Designing a nanobody against an actinomycete ABM domain-containing protein

A binder for this site has to cover greasy side chains while also accommodating the charged and polar groups that lie among them. The target, an ABM domain-containing protein from Actinomycetes, presents leucine and methionine on a helix, phenylalanine and prolines in loops, and acidic residues and asparagines nearby.

The target sequence, which may be one domain of the protein, is: MTYAFTYDVPINTEIYARIRAGIGPERPTGLIAHLAYGIENGLRYVEVWQSKDDWEAFEHDRLHPVVHPMLQEMLGFVPPEPPRATLDIIDAWTADHSLTP

The starting nanobody (VHH) is: QVQLQESGGGLVQAGGSLRLSCAASGSPISGYIMGWYRQAPGKLRELVAAIDQFGITYYADSVKGRFTISRDNAKNTVYLQMNSLKAEDTAVYYCNAIRLRGSGTPHYWGQGTQVTVSS

The predicted pose of the binder on its target:
Amino acid sequence: MTYAFTYDVPINTEIYARIRAGIGPERPTGLIAHLAYGIENGLRYVEVWQSKDDWEAFEHDRLHPVVHPMLQEMLGFVPPEPPRATLDIIDAWTADHSLTP
Amino acid sequence: QVQLQESGGGLVQAGGSLRLSCAASGSPISGYIMGWYRQAPGKLRELVAAIDQFGITYYADSVKGRFTISRDNAKNTVYLQMNSLKAEDTAVYYCNAIRLRGSGTPHYWGQGTQVTVSS
């Protein structure tokens, strides 16, 4: 079952770039689409994955190992996971290509 | 730069309540993660509560269920409602503001307000 959701993070594009560099260039298994765009006082992510298990594996194995140490250093604590808003994705057509090289 | 000024501290009996306020100036708090820290004599400063720009809150285990952080962006003020106070809550309480950004993440601190809980 496709797993899709949005969530908001209180970071700017400079912090986003550091996170992205820490994750590395390899496309995560099961990723269909990742969008990140500016909102008032942060960024909104749109995540579309082939399965919830694929997202959770990426979250545990690649995302949290980068983000949690950064948050601990910058804030002195690791905040709770942002709440997610589930998307009822009917269809998704994407290229296997990042917008940034 | 944001400047922070705490108020509302004082002497209170155990089991009592206090509400701390942190008035901000120089920048809107809507762009910051706001927090309350405390430091007792001879101890390290510790996080008490935090609230992000989207209203998501975090509490230290020692205060969960007793303390509530809130923000009022229109008044540029952050509050800490402290209920069921205990002697171990005695400390100087500091307001904190953080903006997550690329290089350097400065913390802005108030001067602190004393809270003393008598038994």
């Amino acid at each position: 079952m496709t797993y899709a959701f949005t969530y908001d993070v209180p970071i700017n594009t400079e912090i986003y770039a550091r996170i992205r560099a820490g994750i590395g260039p390899e496309r995560p298994t099961g990723l269909i689409a990742h969008l990140a765009y500016g909102i008032e006082n942060g960024l909104r992510y749109v995540e579309v994955w082939q399965s919830k298990d694929d997202w959770e594996a990426f979250e545990h194995d690649r995302l949290h190992p980068v983000v949690h140490p950064m948050l601990q250093e910058m804030l002195g604590f690791v905040p709770p996971e942002p709440p997610r808003a589930t998307l009822d994705i009917i269809d998704a057509w994407t290229a296997d290509h990042s917008l940034t090289p | 730069q944001v400047q922070l000024q705490e108020s509302g501290g004082g002497l209170v009996q155990a089991g009592g309540s206090l509400r701390l306020s942190c008035a901000a100036s120089g920048s809107p708090i809507s762009g910051y993660i706001m927090g309350w820290y405390r430091q007792a004599p001879g101890k390290l400063r510790e996080l008490v509560a935090a609230i992000d720009q989207f209203g998501i809150t975090y509490y230290a285990d020692s205060v969960k269920g007793r303390f509530t952080i809130s923000r009022d962006n229109a008044k540029n003020t952050v509050y800490l409602q402290m209920n069921s106070l205990k002697a171990e809550d005695t400390a100087v309480y500091y307001c904190n503001a953080i903006r997550l950004r690329g290089s350097g993440t400065p913390h802005y601190w108030g001067q602190g307000t004393q809270v003393t809980v008598s038994s």

Every structure and binding outcome here comes from computation, and none from laboratory measurement. Residues are numbered sequentially along each chain, without an antibody numbering scheme.

In the starting model, the binder's CDR3 meets target M74 and L75 through I98, L100 and H107, and framework Y37 hydrogen-bonds to the backbone of target L75. Binder L47, A50 and Y58 gather around target F77. In CDR2, F54 lies against target D8, V9, P10 and I39, and I56 meets target P83. Binder S30 and Q53 both reach target N41. Each trial makes one swap in the template, the best design so far, which at first is the starting nanobody.

Trial 1. What follows when S103→G removes a small polar side chain from the binder's CDR3? Prediction: Computed binding goes up. Serine only grazes target E14, and glycine does the same, so the contacts do not explain the gain. Glycine allows backbone angles that other residues find costly, which may help the loop settle. The swap is carried into the template.

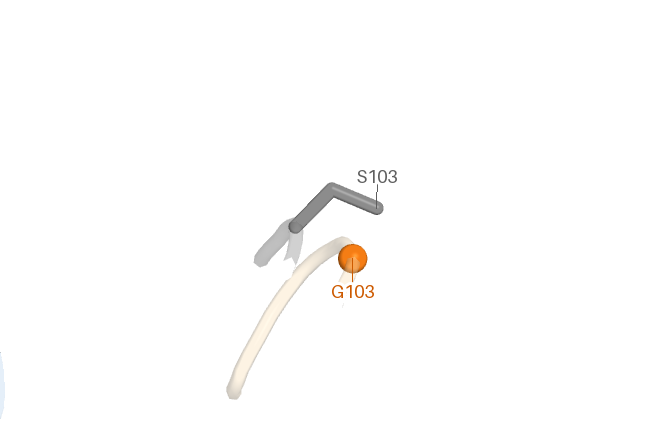
The S103→G swap, with the old side chain in gray and the new in orange; target residues, blue in these close-ups, are too distant to appear here. In every panel, a dashed line is a polar contact in that particular model; the text follows the consensus of the predictions, so the two can differ.

Trial 2. How does the binder fare with F54→L, which trades an aromatic ring in CDR2 for a smaller aliphatic group? Prediction: It is predicted to bind far worse. Leucine keeps the contacts with target D8, V9 and P10 but does not reach I39. Binder D52 gains contact with target P10, while binder L100 loses target I11. The ring probably spans this largely strand-built surface in a way that leucine cannot. The template keeps F54.

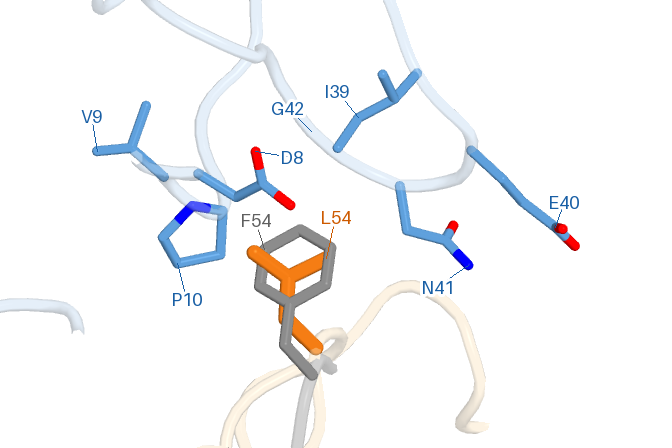
F54→L beside target D8, V9, P10 and the stretch from I39 to G42.

Trial 3. What does L100→K do by putting a positive charge into CDR3? Prediction: Predicted affinity falls steeply. Leucine rests against target I11, M74 and L75, whereas the lysine variant yields no reliable bound arrangement, so its contacts cannot be read. A likely reason is the cost of taking a charged group out of water and placing it among nonpolar side chains. The swap is dropped.

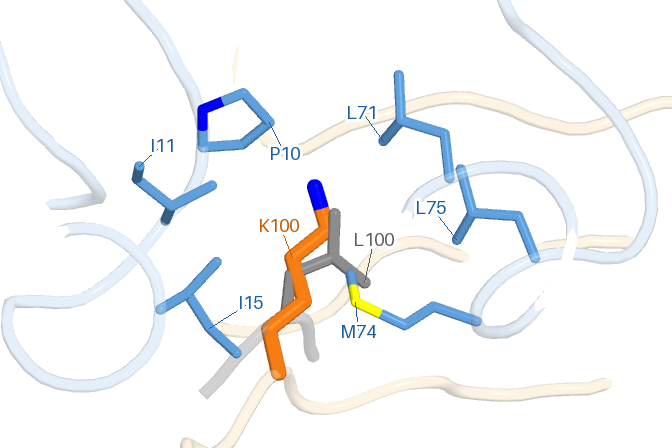
L100→K with target P10, I11, I15, L71, M74 and L75.

Trial 4. In CDR1, S30→L replaces a small polar residue with a larger hydrophobic one. Which way does computed binding move? Prediction: Computed binding goes down. The backbone of S30 hydrogen-bonds to N41 in a target loop, and with leucine that bond gives way to simple packing against the same residue. A greasy contact with a polar amide seems a poor exchange for a hydrogen bond. Serine stays.

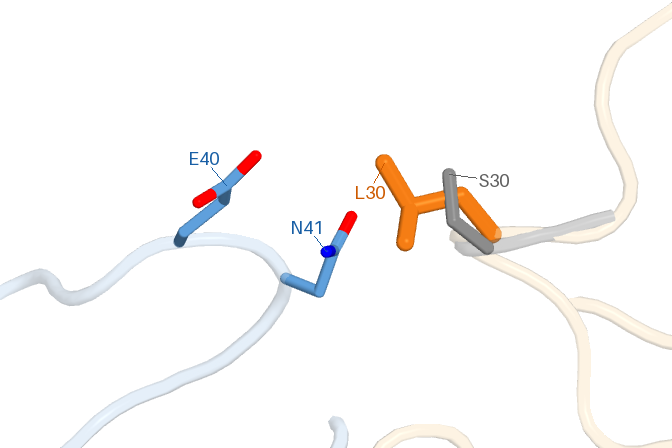
S30→L next to target E40 and N41.

Trial 5. What is the effect of D52→Y, which puts a large aromatic residue in place of a short acidic one in CDR2? Prediction: The swap is predicted to impair binding severely. Aspartate only brushes target P10, while tyrosine lies against target F77 and P79, and binder I56 picks up target P82. However, binder A50 loses target F77, and binder H107 loses its packing against target L75. The ring may win its contacts by displacing existing ones, and the aspartate may have a structural role of its own. The template is unchanged.

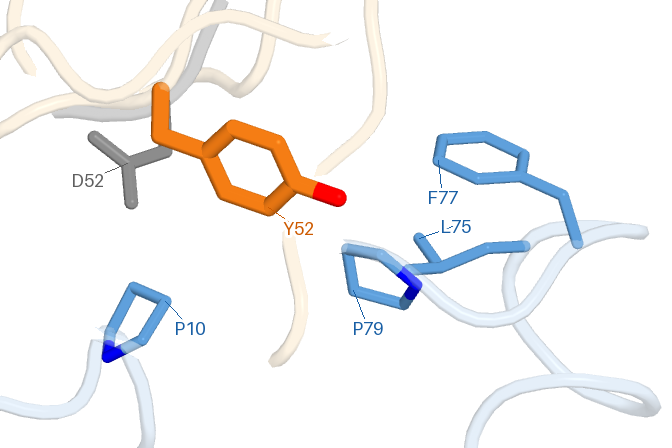
D52→Y with target P10, L75, F77 and P79.

Trial 6. Does it matter if I98→M makes a branched CDR3 side chain longer and more flexible? Prediction: Predicted affinity stays about the same. Methionine keeps isoleucine's contact with target L75 and also reaches F77, while binder L100 gains target L71. The extra packing may be offset by the cost of ordering a flexible chain, so more contact need not mean a better design. The template retains I98.

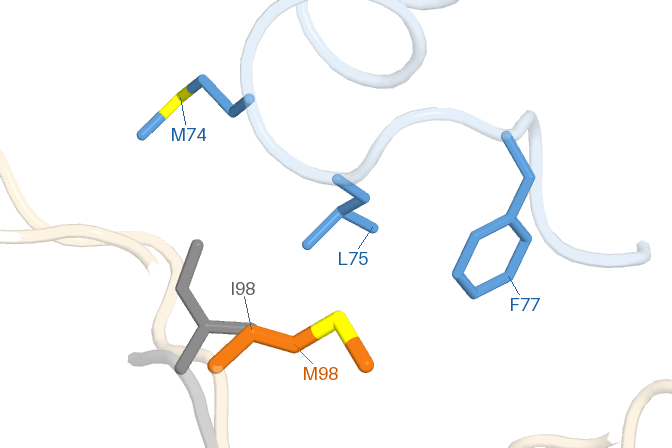
I98→M near target M74, L75 and F77.

Trial 7. L100→V keeps this CDR3 position hydrophobic but shortens it. What results? Prediction: Predicted affinity decreases sharply. Valine still touches target I11, adds I15 and makes a backbone hydrogen bond to N12, but it gives up target M74 and L75. Binder H107 also loses its packing against L75. Leucine's length appears necessary to bridge from target I11 to that helix, and the new contacts do not compensate. Leucine remains.

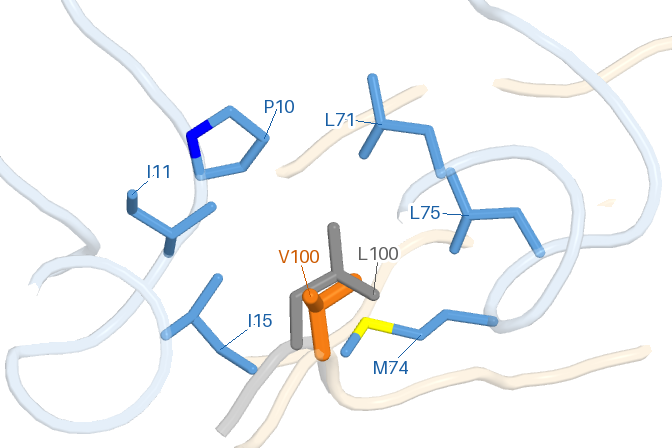
L100→V among target P10, I11, I15, L71, M74 and L75.

Trial 8. What happens with F54→I, which places a β-branched hydrophobic residue in CDR2? Prediction: Computed binding goes down by a wide margin. Phenylalanine covers target D8, V9, P10 and I39, but with isoleucine the nanobody cannot be placed on the target with any certainty. Together with the leucine result, this suggests that the patch needs reach or a flat face as well as hydrophobicity. The swap is not kept.

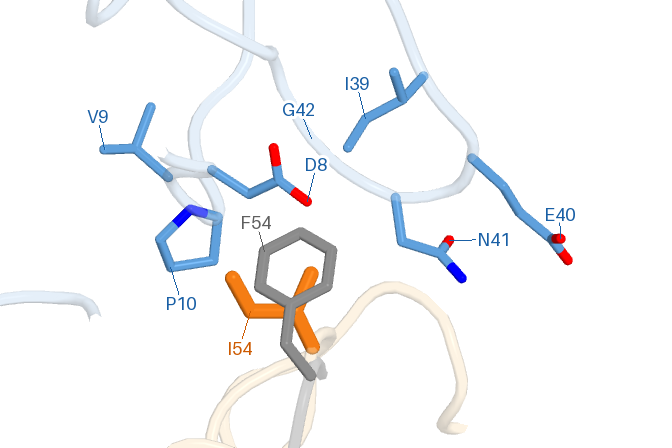
F54→I with target D8 to P10 and I39 to G42.

Trial 9. How does the design respond when L100→A trims the CDR3 side chain to a methyl group? Prediction: The variant is predicted to bind much worse. Its modelled complex is too uncertain to interpret. Alanine presumably leaves empty the space that leucine fills between target I11, M74 and L75. Since alanine and valine are both uncharged, avoiding charge is evidently not enough here. The template stays as it is.

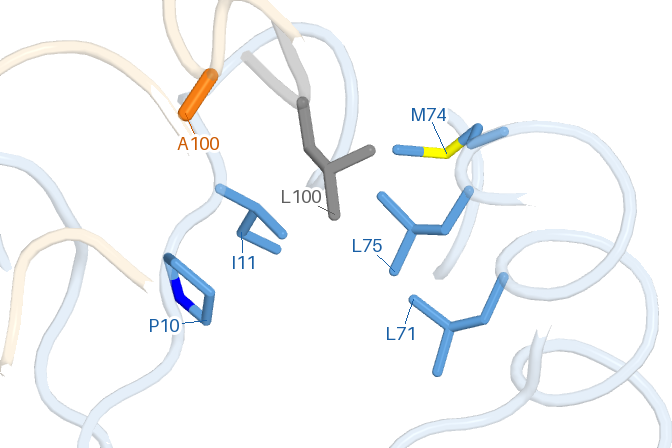
L100→A with target P10, I11, L71, M74 and L75.

Trial 10. F54→R brings a long, positive CDR2 side chain to a position near target D8. What is the outcome? Prediction: Predicted affinity falls a long way. Arginine could in principle pair with the aspartate, but no dependable complex emerges to support that idea. The phenylalanine also covers target V9, P10 and I39, nonpolar residues that probably make poor partners for a charge. F54 is retained.

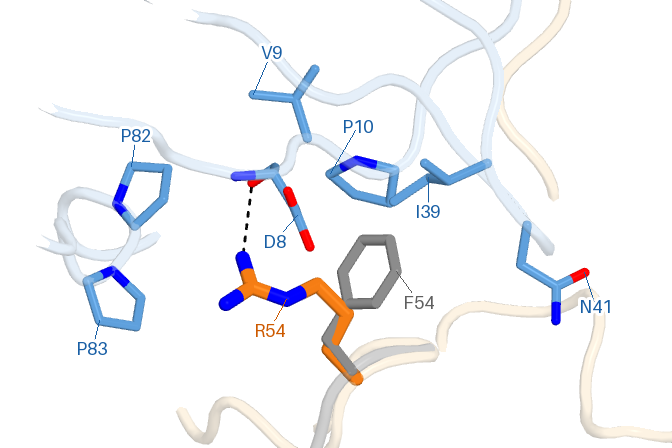
F54→R with target D8, V9, P10, I39, N41, P82 and P83.

Trial 11. What comes of G102→Y, which adds a bulky ring where CDR3 has no side chain? Prediction: This swap is predicted to impair binding. Glycine only skims target N12, E14 and I15. Tyrosine lies against E14 and R18 on a target helix and hydrogen-bonds to R18, but packing is lost between binder L100 and target I11, and between binder H107 and target L75. The loop seems to trade hydrophobic contacts for less valuable ones with charged residues. Glycine stays.

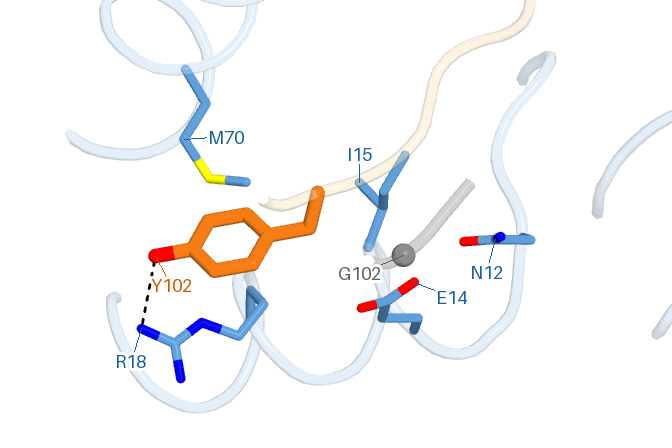
G102→Y beside target N12, E14, I15, R18 and M70.

Trial 12. Further along CDR3, T105→Y enlarges the side chain while keeping a hydroxyl. How does it fare? Prediction: Computed binding goes down greatly. Like threonine, tyrosine touches target M74, and it adds a hydrogen bond to target E73, but binder L100 loses target I11. The larger residue may shift the loop away from its fit, although these contacts alone hardly account for so large a drop. The swap is discarded.

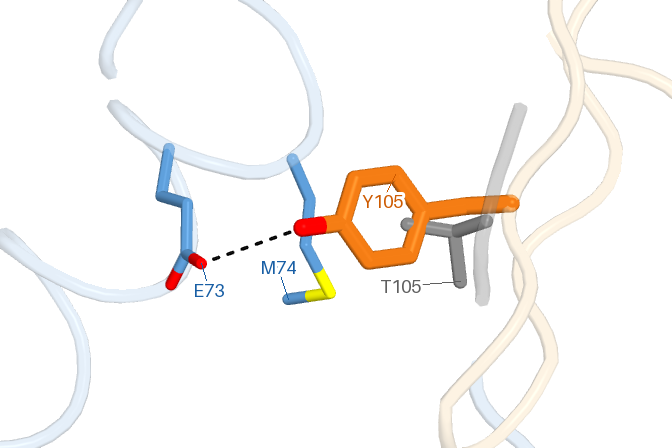
T105→Y next to target E73 and M74.

Trial 13. What does Y58→H, a change to a smaller aromatic ring in CDR2, do to the design? Prediction: It is predicted to improve binding. Histidine sits against F77 and P80 in a target loop, just as tyrosine does, so the contacts offer no clear cause. The compact ring may simply fit that loop more comfortably. H58 joins G103 in the template.

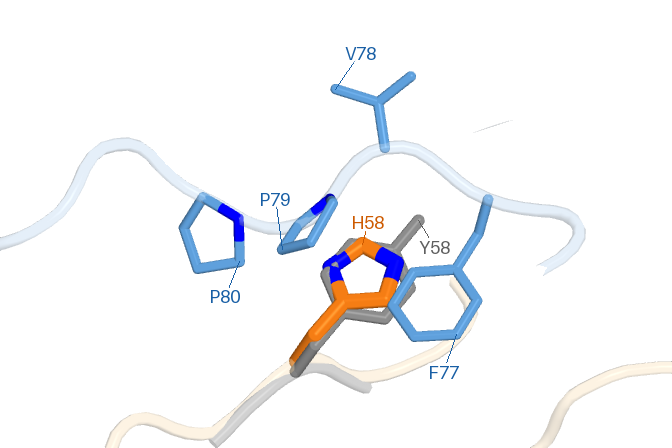
Y58→H with target F77, V78, P79 and P80.

Trial 14. What if T105→A strips the hydroxyl and the branch from this CDR3 residue? Prediction: Computed binding is essentially unchanged. In the current template, threonine has no consistent contact with the target, and alanine comes only lightly against target M74. The threonine side chain therefore seems to contribute little, even though the earlier tyrosine swap warns against bulk here. The template keeps T105.

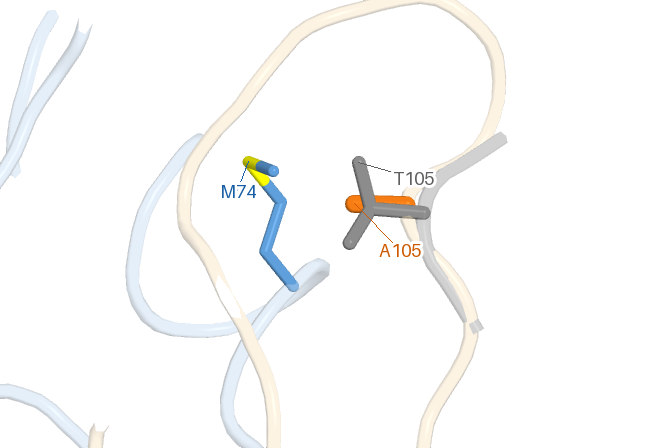
T105→A near target M74.

Trial 15. R101→V exchanges a long, charged CDR3 residue for a short, nonpolar one. What follows? Prediction: Predicted affinity decreases. Arginine makes only glancing contact with target N12, E14, I15 and M74. Valine settles against N12, and binder T105 regains target M74, so lost packing is not an evident cause. Arginine may offer a longer-range attraction to the acidic target E14, or valine may suit the loop's shape less well. R101 remains.

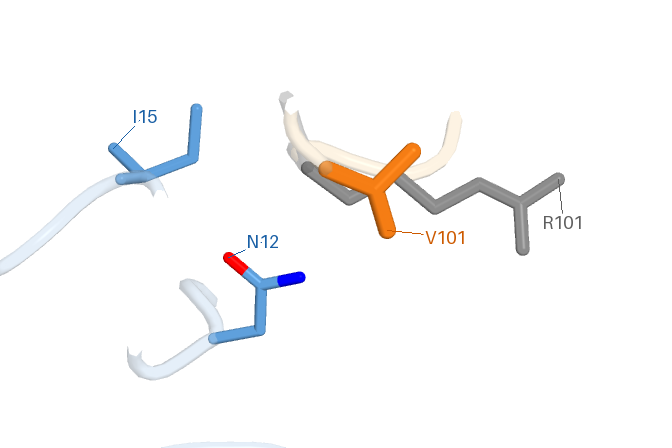
R101→V with target N12 and I15.

Trial 16. How does removing one carbon from a CDR2 side chain, through I56→V, affect the design? Prediction: Predicted affinity holds roughly level. Both residues rest on P83 in a target loop, which suggests that the smaller branched side chain is enough for this contact. With no gain to carry forward, the template retains isoleucine.

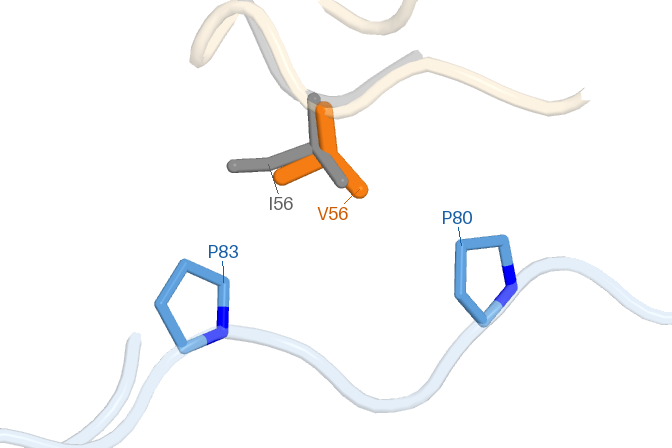
I56→V beside target P80 and P83.

Trial 17. What is the result of D52→T, which removes a CDR2 charge with little change in size? Prediction: The nanobody is predicted to bind far worse. Aspartate's faint contact with target P10 disappears, while binder Q53 gains target P10 and binder I56 gains target P80. These small shifts do not explain the size of the loss. Because tyrosine and threonine both fare badly, aspartate may help hold the shape of the loop that carries F54. D52 stays.

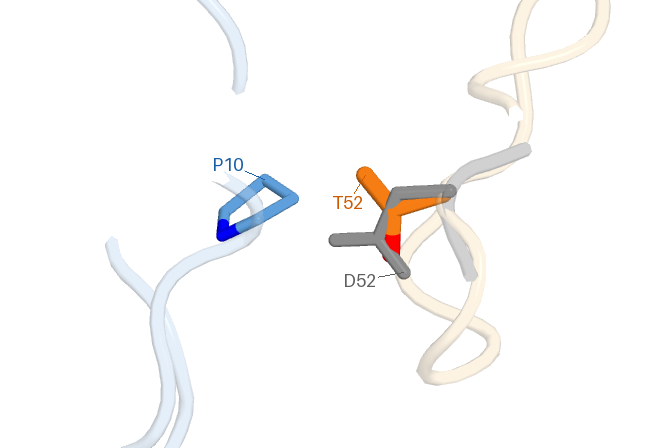
D52→T near target P10.

Trial 18. How does F54→L behave now that the template has histidine at nearby position 58? Prediction: Predicted affinity again falls sharply. This time the leucine variant gives no trustworthy bound model to compare with phenylalanine's contacts on target D8, V9, P10 and I39. The preference for phenylalanine over leucine thus holds in both templates, and the swap is left out.

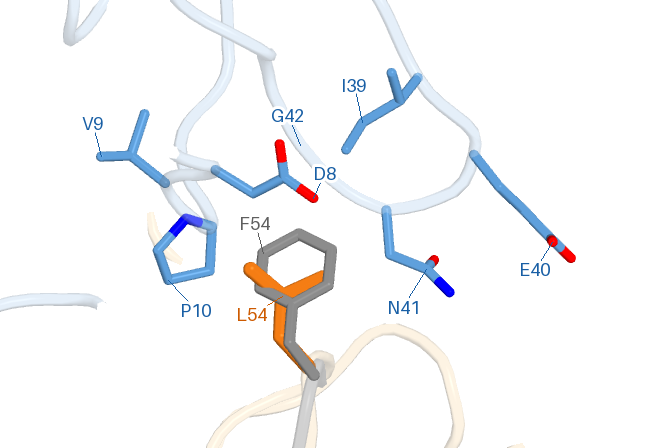
F54→L with target D8, V9, P10, I39, E40, N41 and G42.

Trial 19. What does M34→L, an exchange of one hydrophobic residue for another in CDR1, bring about? Prediction: Computed binding goes down. Neither residue makes lasting contact with the target, so the interface gives no direct explanation. This position usually points into a nanobody's core, and a different shape there could alter how the binding loops are supported. Methionine is kept.

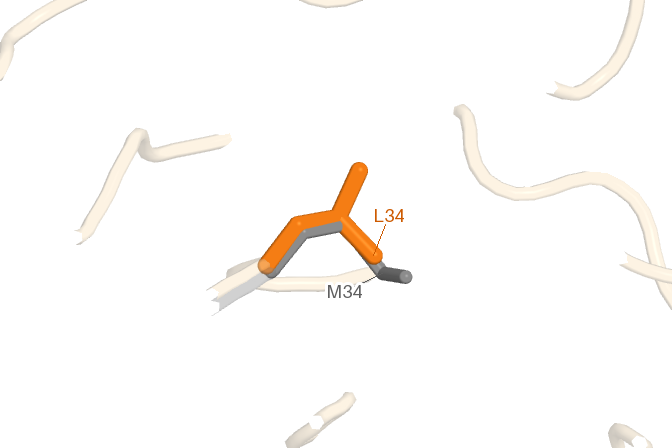
M34→L, with no target residue near enough to be drawn.

The best design overall carries S103→G and Y58→H, and it is predicted to bind better than the starting nanobody. Its sequence is: QVQLQESGGGLVQAGGSLRLSCAASGSPISGYIMGWYRQAPGKLRELVAAIDQFGITHYADSVKGRFTISRDNAKNTVYLQMNSLKAEDTAVYYCNAIRLRGGGTPHYWGQGTQVTVSS

Its interface is modelled with confidence and preserves the starting pattern of contacts. It also shows binder I33 against target L75 and a hydrogen bond from the backbone of binder G102 to target E14, though neither can be assigned to one particular swap.

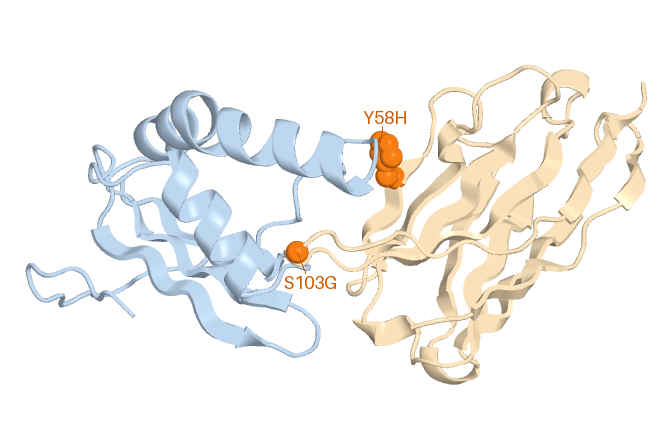
The whole final complex, with the target in pale blue, the binder in pale orange and the side chains that differ from the start as orange spheres.

What does this target want from a binder? The predictions favor hydrophobic side chains of closely matched shape at binder positions 54 and 100. Phenylalanine at 54 spans target D8, V9, P10 and I39, and leucine at 100 links target I11 to M74 and L75. Every smaller or charged replacement tried at either position greatly lowers predicted affinity.

Around these anchors, the favored design encloses target L75 with binder I33, I98 and H107, and target F77 with binder L47, A50 and H58. Histidine is preferred to tyrosine at 58, while methionine at 98 and valine at 56 do about as well as isoleucine. Hydrogen bonds complete the modelled interface: binder Y37 and H107 reach the target backbone at L75 and M74, and the binder backbone at S30 and G102 reaches target N41 and E14.

The predictions also favor glycine at binder position 103 and keeping D52, R101 and M34, although these residues make little or no contact with the target. They argue against leucine at 30 and against tyrosine at 52, 102 or 105, where each new contact comes with the loss of an existing one and computed binding goes down.